User: The target is a polymerase nucleotidyl transferase domain-containing protein from Hyphomicrobiales: MRRLAEKQRAQVPVEIQPLIDAIKVRLNPESIWLFGSRARGDNRPDSDWDILVALPDDAKPELLDPLVAWTIKNEIGIPATILSTTSSDLAASWNSKNTIAYDVARGGRRLDV

The starting antibody Fv, with heavy (HC) and light (LC) chains each numbered sequentially, is: VH: QVQLQESGPGLVKPSETLSLTCTVSGFSLSDYNSHWVRQAPGKGLEWLGVITSEGNKPYNTPFTSRLTISVDTSKNQFSLKLSSVTAADTAVYYCARQNGLTIDHWGQGTLVTVSS VL: EIVLTQSPDFQSVTPKEKVTITCRASQSLLRFLHWYQQKPDQSPKLLIKHISTLHSGIPSRFSGSGSGTDFTLTINSLEAEDAATYYCQQDLIAIYTFGQGTKLEIK

Predicted structure:
């Protein structure tokens, strides 16, 4: 957990600010991460935004439903894939190769929340 | 106690619309997400789509233009319409309830055959 | 789309043996991997949720493990009633997918 808290925060890209705002309101996350091609900078102009949302470990379990994340994206209308997990699950896999958490740890950008 | 039951025609002609109803008991559709899954004979499970308790309708990508899922909470029913069917749509169709994060109850399934 | 590939497709098994079925995902699933059992001529039923949590009423001879992209369902001492097809399923993203299935038959 200390390494997650120590990772430098980045400014939210203007294109996705409405999506990030909606995520904050609906999910009340501890951290939000951009990863994938948009974070690496090797994306196409039409690439989806890959976003990982870490919720507090005591969050209501239903907030981890991917249908909730899908609804947020659909309402905002931005092409994105939003993954929700808990902060402890993210931390548990942070150094485990071949996991999304490892990819986030190595190439992800923690967004300003 | 929790029960889901599929019903509808077992035979549909090509190019027509397949229409199924799932009648539920033991719970309210307004409190749960409701799924359709199908299984072609001798094949695996294929997720078709869901209607959420709030009315959102994510569909599997190949079906976005042909599939409609709807709900009538007053009748404890939700339905599937699949337009422009072909023989490839021959399958057992299941309705299912999502409780929390997982599908925990399935209907018994109904075979729909697409044939001239 | 997340593709789930199970191994083996089919296995002939002897009662009381330990049986292992694998599921490999095209991308990391975190904890969003579940297992279903479908006995012949029956509907699927939920077996294991979130990799390793047994659903209510499921015998303790079933267990799940794994992380990232590689997951395993284990039947510790097979019983005749466990002859079925087993499916892994992901819900990391809203377009849900199932593995192709692993059919177990009793020798």
């Amino acid at each position: 957990m200390r390494r997650l808290a120590e990772k430098q925060r980045a400014q939210v890209p203007v294109e996705i600010q409405p999506l990030i705002d909606a995520i904050k309101v609906r999910l009340n996350p501890e951290s939000i991460w951009l990863f994938g091609s948009r974070a690496r900078g090797d994306n196409r102009p039409d690439s989806d935004w890959d976003i990982l949302v870490a919720l507090p470990d005591d969050a209501k379990p239903e907030l981890l439903d991917p249908l909730v994340a899908w609804t947020i994206k659909n309402e905002i209308g931005i092409p994105a894939t939003i993954l929700s997990t808990t902060s402890s699950d993210l931390a548990a896999s942070w150094n485990s190769k071949n996991t999304i958490a490892y990819d986030v740890a190595r190439g992800g950008r923690r967004l300003d929340v | 106690q929790v029960q889901l039951q599929e019903s509808g025609p077992g035979l549909v002609k090509p190019s027509e619309t397949l229409s199924l109803t799932c009648t539920v008991s033991g719970f309210s559709l307004s409190d749960y997400n409701s799924h359709w899954v199908r299984q072609a004979p001798g094949k695996g499970l294929e997720w078709l789509g869901v209607i959420t308790s709030e009315g959102n309708k994510p569909y599997n990508t190949p079906f976005t233009s042909r599939l409609t899922i709807s709900v009538d909470t007053s009748k404890n029913q939700f339905s599937l319409k699949l337009s422009s069917v072909t023989a490839a749509d021959t399958a057992v169709y299941y309705c299912a309830r999502q409780n929390g994060l997982t599908i925990d109850h399935w209907g018994q399934g109904t075979l729909v055959t697409v044939s001239s | 789309e997340i593709v789930l590939t199970q191994s083996p497709d089919f296995q002939s098994v002897t009662p009381k043996e330990k049986v292992t079925i694998t599921c490999r995902a095209s991308q990391s699933l975190l904890r969003f991997l579940h297992w279903y059992q479908q006995k012949p001529d029956q509907s699927p039923k939920l077996l294991i949720k979130h990799i390793s949590t047994l659903h209510s009423g499921i015998p303790s001879r079933f267990s799940g493990s794994g992380s990232g992209t590689d997951f395993t369902l284990t039947i510790n001492s097979l019983e005749a009633e466990d002859a079925a097809t087993y499916y892994c399923q992901q819900d990391l993203i809203a377009i849900y997918t199932f593995g192709q299935g692993t059919k177990l038959e009793i020798k």

Reply: All structures and effects here come from comparing computed predictions, and none is measured.

User: What does LC p.Asp91Lys do?

Reply: Predicted affinity is essentially unchanged. In CDR-L3, both aspartate and lysine only graze target Pro66, and the indifference to a charge reversal suggests that neither has an important charged partner. The starting design remains the running best, the design on which each new variant is built.

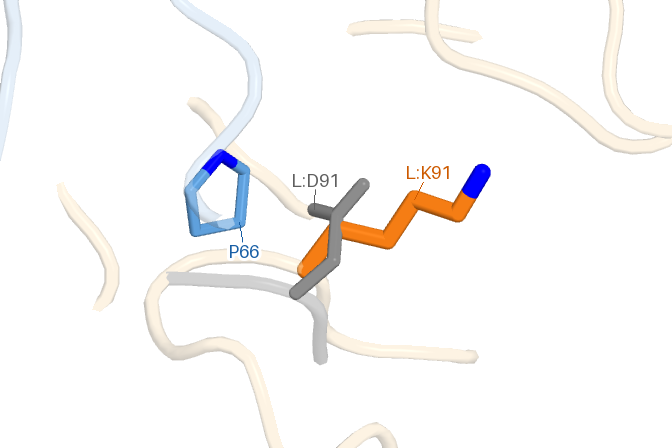
LC p.Asp91Lys beside target Pro66, with the old side chain in gray, the new one in orange and the target in blue. The close-ups each come from a single predicted structure, whose polar contacts are dashed; only those that persist from model to model count as bonds in the text.

User: What about HC p.Asn33Val?

Reply: It gives a large predicted loss. HC Asn33 in CDR-H1 rests against target Leu67. Valine might seem a natural partner for leucine, but the variant cannot be placed reliably on the target. The polar amide may supply something that a branched hydrocarbon cannot.

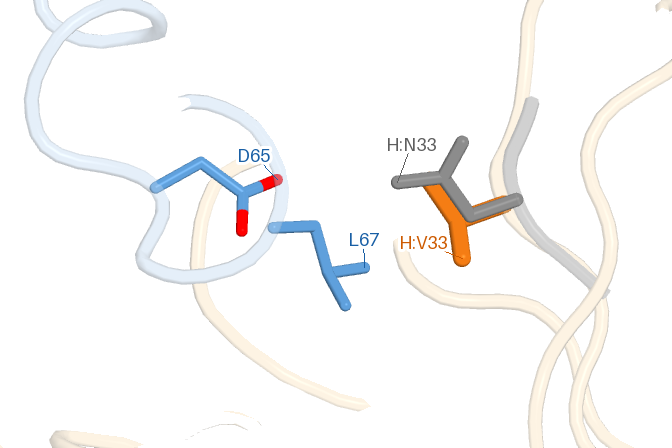
HC p.Asn33Val, laid onto the earlier design's pose, with target Asp65 and Leu67.

User: How does LC p.Arg31Ser fare?

Reply: Predicted affinity decreases. LC Arg31 in CDR-L1 lies against target Asp89 and forms a salt bridge with it. Serine has neither the charge nor the reach, a likely explanation, although the variant's binding geometry is uncertain.

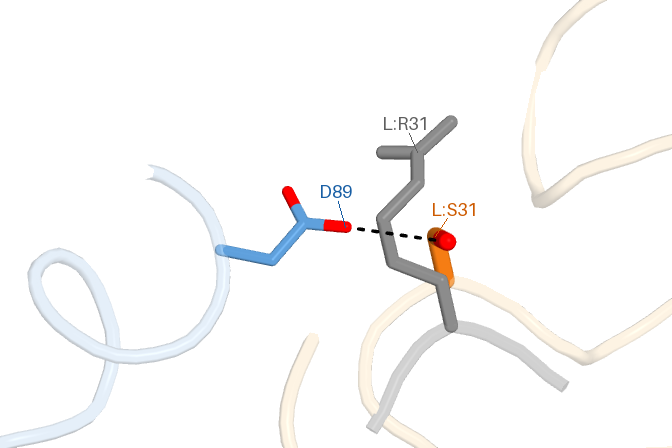
LC p.Arg31Ser with target Asp89.

User: And LC p.Arg31Tyr, at the same position?

Reply: The predicted loss is large, again without a dependable model of the complex. Tyrosine offers bulk but no positive charge for target Asp89. Taken with serine, this suggests that arginine's charge matters, and LC Arg31 stays.

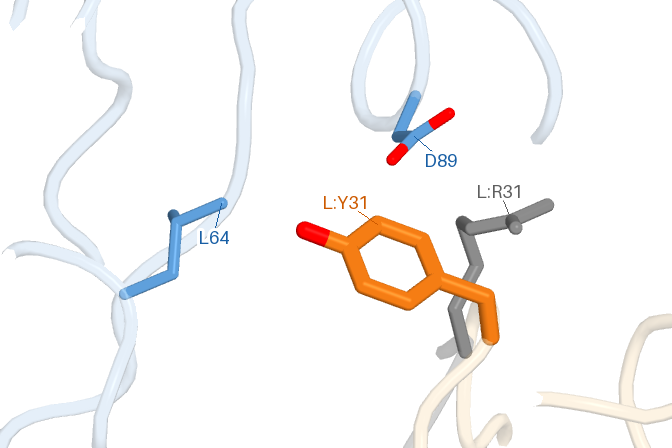
LC p.Arg31Tyr with target Leu64 and Asp89.

User: What happens with HC p.Gln98Leu?

Reply: This mutation decreases predicted affinity. HC Gln98 in CDR-H3 makes a hydrogen bond to target Asp65, which a leucine side chain cannot do. The new contacts are uncertain, but leaving a carboxylate without its partner is a plausible cost.

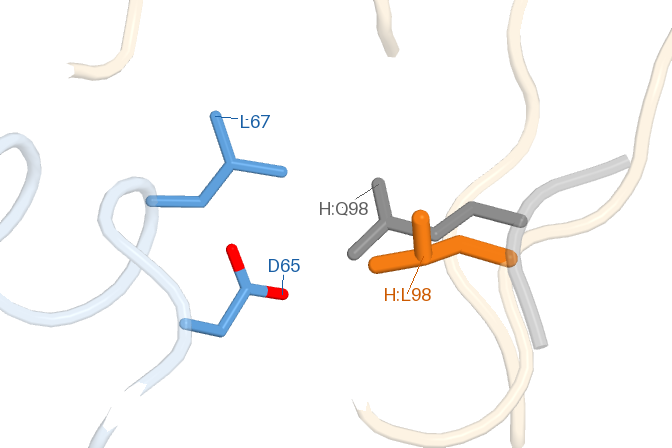
HC p.Gln98Leu with target Asp65 and Leu67.

User: What is the effect of HC p.Pro58Glu?

Reply: Predicted affinity decreases sharply. HC Pro58 in CDR-H2 sits against Leu67 and Trp70 on a target helix. Glutamate yields no trustworthy placement, but it presumably suits this hydrophobic patch poorly, since it replaces a rigid nonpolar ring with a flexible, charged chain.

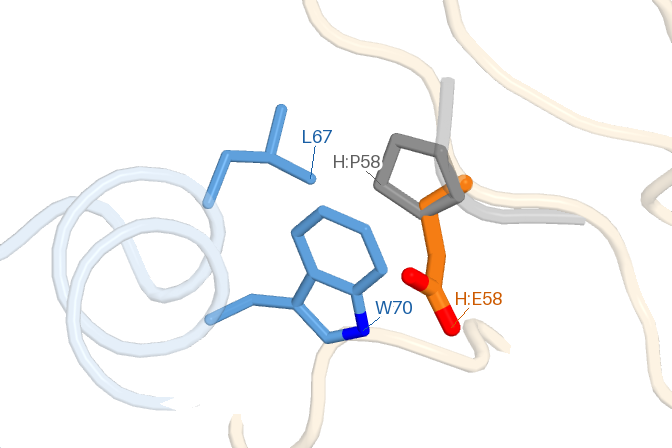
HC p.Pro58Glu, laid onto the earlier design's pose, with target Leu67 and Trp70.

User: How about HC p.Thr52Tyr?

Reply: A large predicted loss follows, so the starting design is still the running best. HC Thr52 in CDR-H2 contacts target Leu67. Where tyrosine would settle is unclear, and its ring may simply be too big for the space.

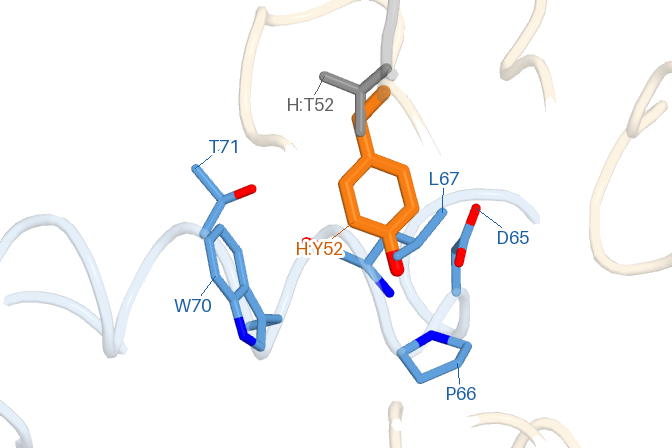
HC p.Thr52Tyr, laid onto the earlier design's pose, with target Asp65, Pro66, Leu67, Trp70 and Thr71.

User: And HC p.Thr52Ser?

Reply: This is a large predicted gain, and the variant becomes the running best. Serine contacts target Leu67 as threonine does, while HC Asn33 loses its own contact with that leucine. The contacts alone do not explain the gain. Dropping a methyl group while keeping the hydroxyl may relieve crowding against the target helix.

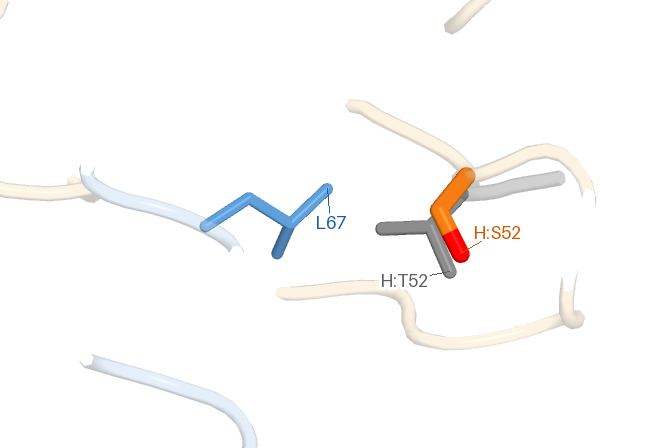
HC p.Thr52Ser with target Leu67.

User: On that background, what does LC p.Asp91Asn do?

Reply: Predicted affinity increases, and the mutation joins HC Ser52 in the running best. Asparagine, like aspartate, only brushes target Pro66, so no new contact accounts for this. Since lysine makes little difference on the starting background, the site may prefer a neutral side chain to either charge.

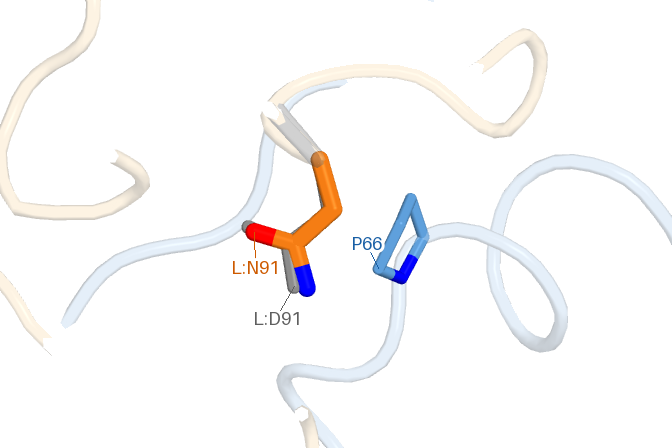
LC p.Asp91Asn with target Pro66.

User: What comes of HC p.Asn56Tyr?

Reply: The result is a predicted loss. In the running best, HC Asn56 in CDR-H2 touches target Thr71. Tyrosine keeps that contact, adds target Trp70 and Glu75, and hydrogen-bonds to the glutamate. However, HC Val50 loses its packing against target Leu67, which may outweigh the additions.

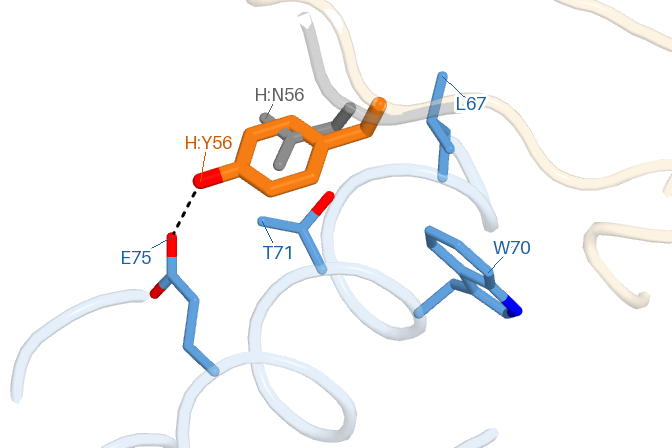
HC p.Asn56Tyr with target Leu67, Trp70, Thr71 and Glu75.

User: How does HC p.Val50Ile compare?

Reply: It decreases predicted affinity. Either side chain at this CDR-H2 position meets target Leu67, but with isoleucine, LC Ala94 no longer rests on target Pro66. The extra carbon may nudge the target enough to loosen its fit against the other chain.

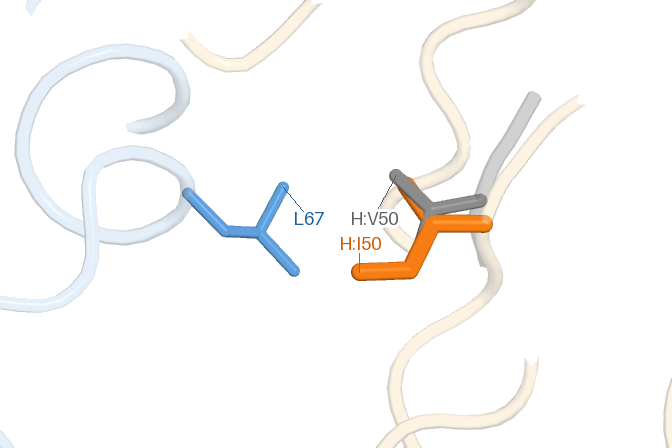
HC p.Val50Ile with target Leu67.

User: What about HC p.Ser52Met?

Reply: Predicted affinity decreases steeply. In the current running best, HC Ser52 only skims target Leu67. Methionine packs against it, and LC Tyr96 gains a contact with it too. Even so, serine stays: tyrosine, threonine and methionine all fare worse, which suggests that this position needs to be small.

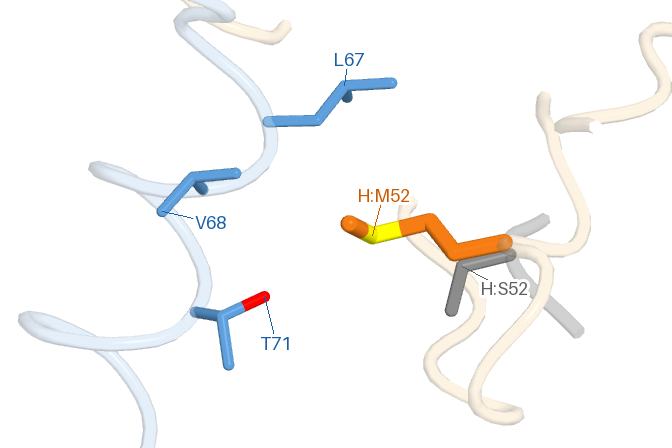
HC p.Ser52Met with target Leu67, Val68 and Thr71.

User: What does LC p.Ile93Tyr give?

Reply: It gives a predicted loss. LC Ile93 in CDR-L3 lightly touches target Pro66, Thr81 and Leu83. Tyrosine lies more fully against the latter two, on a target strand, but the contact between LC Ala94 and target Pro66 disappears. Accommodating the ring may displace the loop.

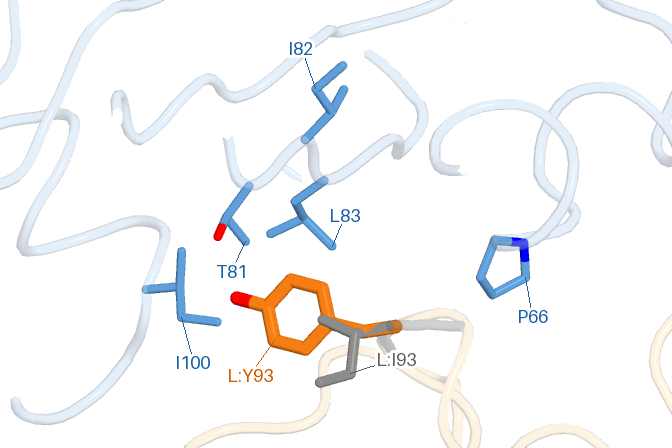
LC p.Ile93Tyr with target Pro66, Thr81, Ile82, Leu83 and Ile100.

User: And HC p.Lys57His?

Reply: Predicted affinity holds about level, and the mutation is not carried forward. Both side chains make only glancing contact with target Trp70, so this CDR-H2 position probably contributes little directly.

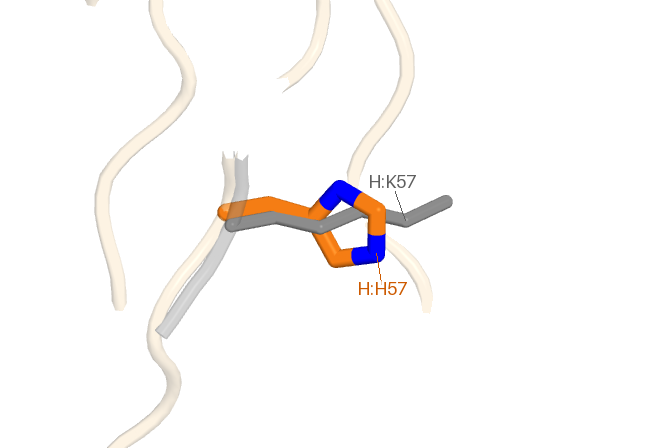
HC p.Lys57His, with no target residue close enough to be drawn.

User: How does LC p.Ala94Pro turn out?

Reply: There is a predicted loss. LC Ala94 in CDR-L3 nestles against target Pro66 and Trp70. Proline retains both and adds target Leu67, while HC Asn56 gains a hydrogen bond to target Thr71. Yet HC Val50 comes away from target Leu67. That shift, or proline's constraint on the backbone, could be responsible.

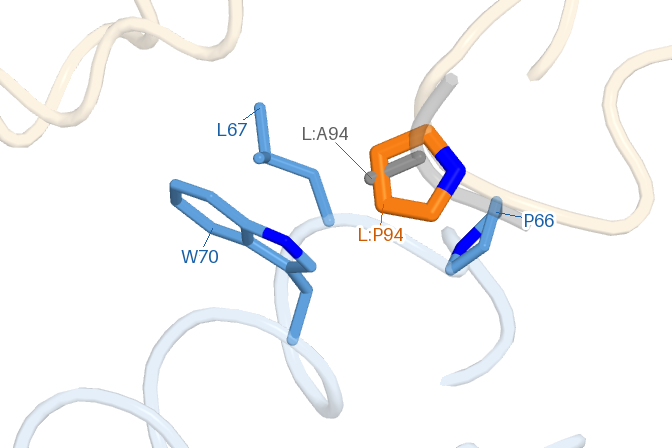
LC p.Ala94Pro with target Pro66, Leu67 and Trp70.

User: What is the outcome for LC p.Leu92Phe?

Reply: Predicted affinity decreases. LC Leu92 in CDR-L3 makes a hydrophobic contact with target Leu83, and phenylalanine reaches target Ile100 as well. Once more HC Val50 loses target Leu67, suggesting that added bulk in one place disturbs the fit elsewhere.

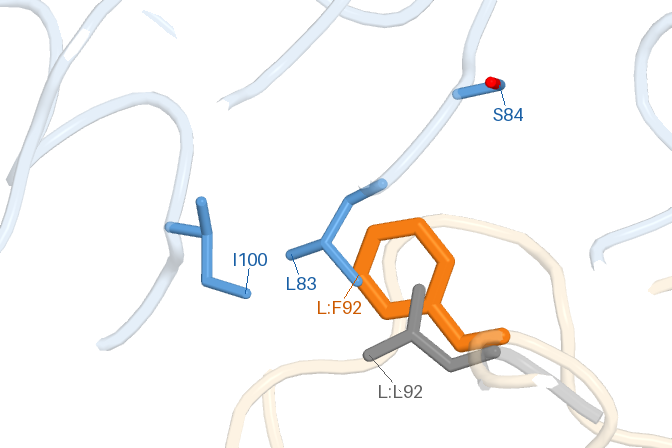
LC p.Leu92Phe with target Leu83, Ser84 and Ile100.

User: What happens with LC p.Ser28Asp?

Reply: It brings a predicted gain and enters the running best alongside HC Ser52 and LC Asn91. In CDR-L1, both serine and aspartate lie against target loop residue Thr99 and neighboring Ile100, with a hydrogen bond to the Ile100 backbone. The unchanged contacts leave the cause open, though a carboxylate may accept a backbone hydrogen bond more strongly than a hydroxyl does.

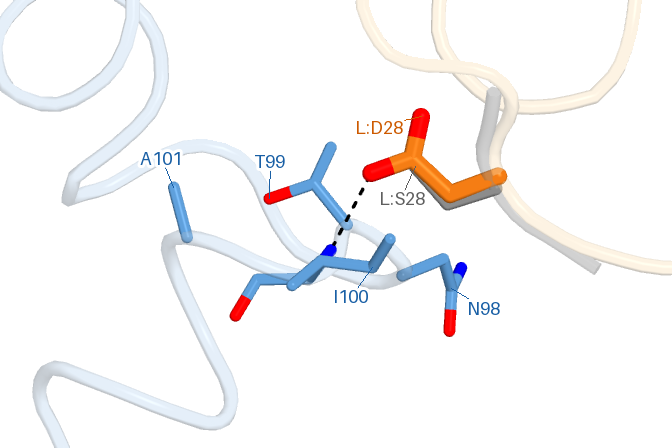
LC p.Ser28Asp with target Asn98, Thr99, Ile100 and Ala101.

User: How about LC p.Ile93Gly?

Reply: The mutation decreases predicted affinity. Of isoleucine's light contacts with target Pro66, Thr81 and Leu83, glycine keeps only the first. HC Asn56 gains a hydrogen bond to target Thr71 and LC Phe32 meets target Pro66, but LC Ala94 loses that proline, as it does with tyrosine here. Isoleucine may therefore help hold the loop in position.

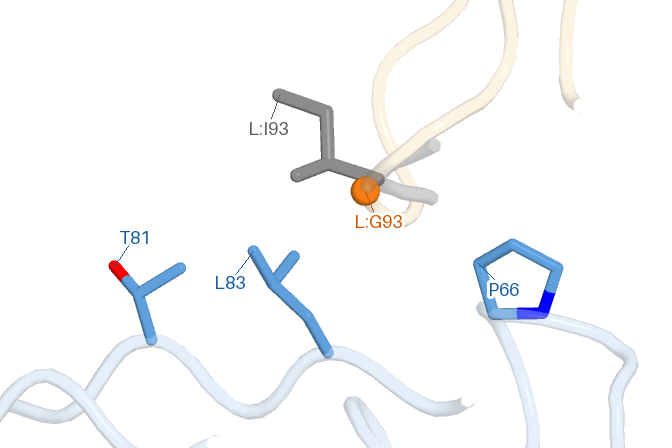
LC p.Ile93Gly with target Pro66, Thr81 and Leu83.

User: Which design is best overall?

Reply: The one carrying HC p.Thr52Ser, LC p.Asp91Asn and LC p.Ser28Asp. It shows a large predicted gain over the start, and its interface is modelled with confidence. Its sequence is: VH: QVQLQESGPGLVKPSETLSLTCTVSGFSLSDYNSHWVRQAPGKGLEWLGVISSEGNKPYNTPFTSRLTISVDTSKNQFSLKLSSVTAADTAVYYCARQNGLTIDHWGQGTLVTVSS VL: EIVLTQSPDFQSVTPKEKVTITCRASQDLLRFLHWYQQKPDQSPKLLIKHISTLHSGIPSRFSGSGSGTDFTLTINSLEAEDAATYYCQQNLIAIYTFGQGTKLEIK

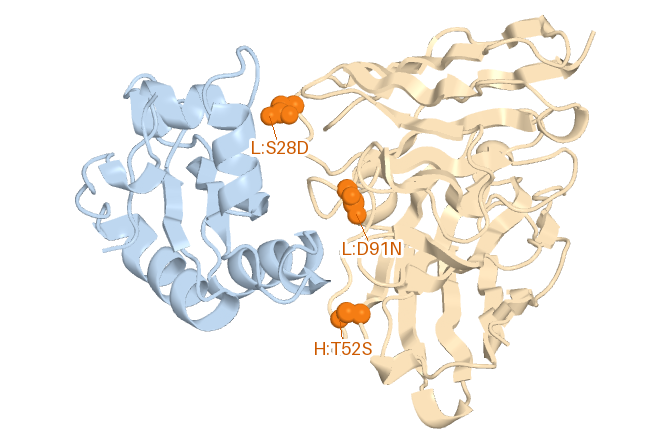
The whole final complex, with the target in pale blue, the binder in pale orange and the side chains that differ from the start as orange spheres.

User: What does this target want from a binder?

Reply: The predictions favor compact side chains around the target's helical patch of Pro66, Leu67 and Trp70. HC Val50, HC Pro58 and LC Ala94 cover it, with a small serine at HC position 52 and HC Asn56 against target Thr71. Leucines extend the interface: HC Leu101 on target Leu64 and Asp65, LC Leu92 on target Leu83, and LC Leu30 on target Ile100.

They also favor matching partners for the target's polar groups. In the final model, HC Asn33 and HC Gln98 hydrogen-bond to target Asp65, and LC Asp28 to the backbone of target Ile100. Arginine is preferred at LC position 31 beside target Asp89, although the final model shows contact without the starting salt bridge. Neutral asparagine suits LC position 91.

The predictions argue against making HC Asn33 or HC Gln98 hydrophobic, putting glutamate at HC position 58, or trimming LC Ile93 to glycine. They also disfavor added bulk at HC positions 50, 52 and 56 and LC positions 92 to 94. Larger residues there often add contacts while predicted affinity decreases, usually as HC Val50 slips off target Leu67 or LC Ala94 off target Pro66.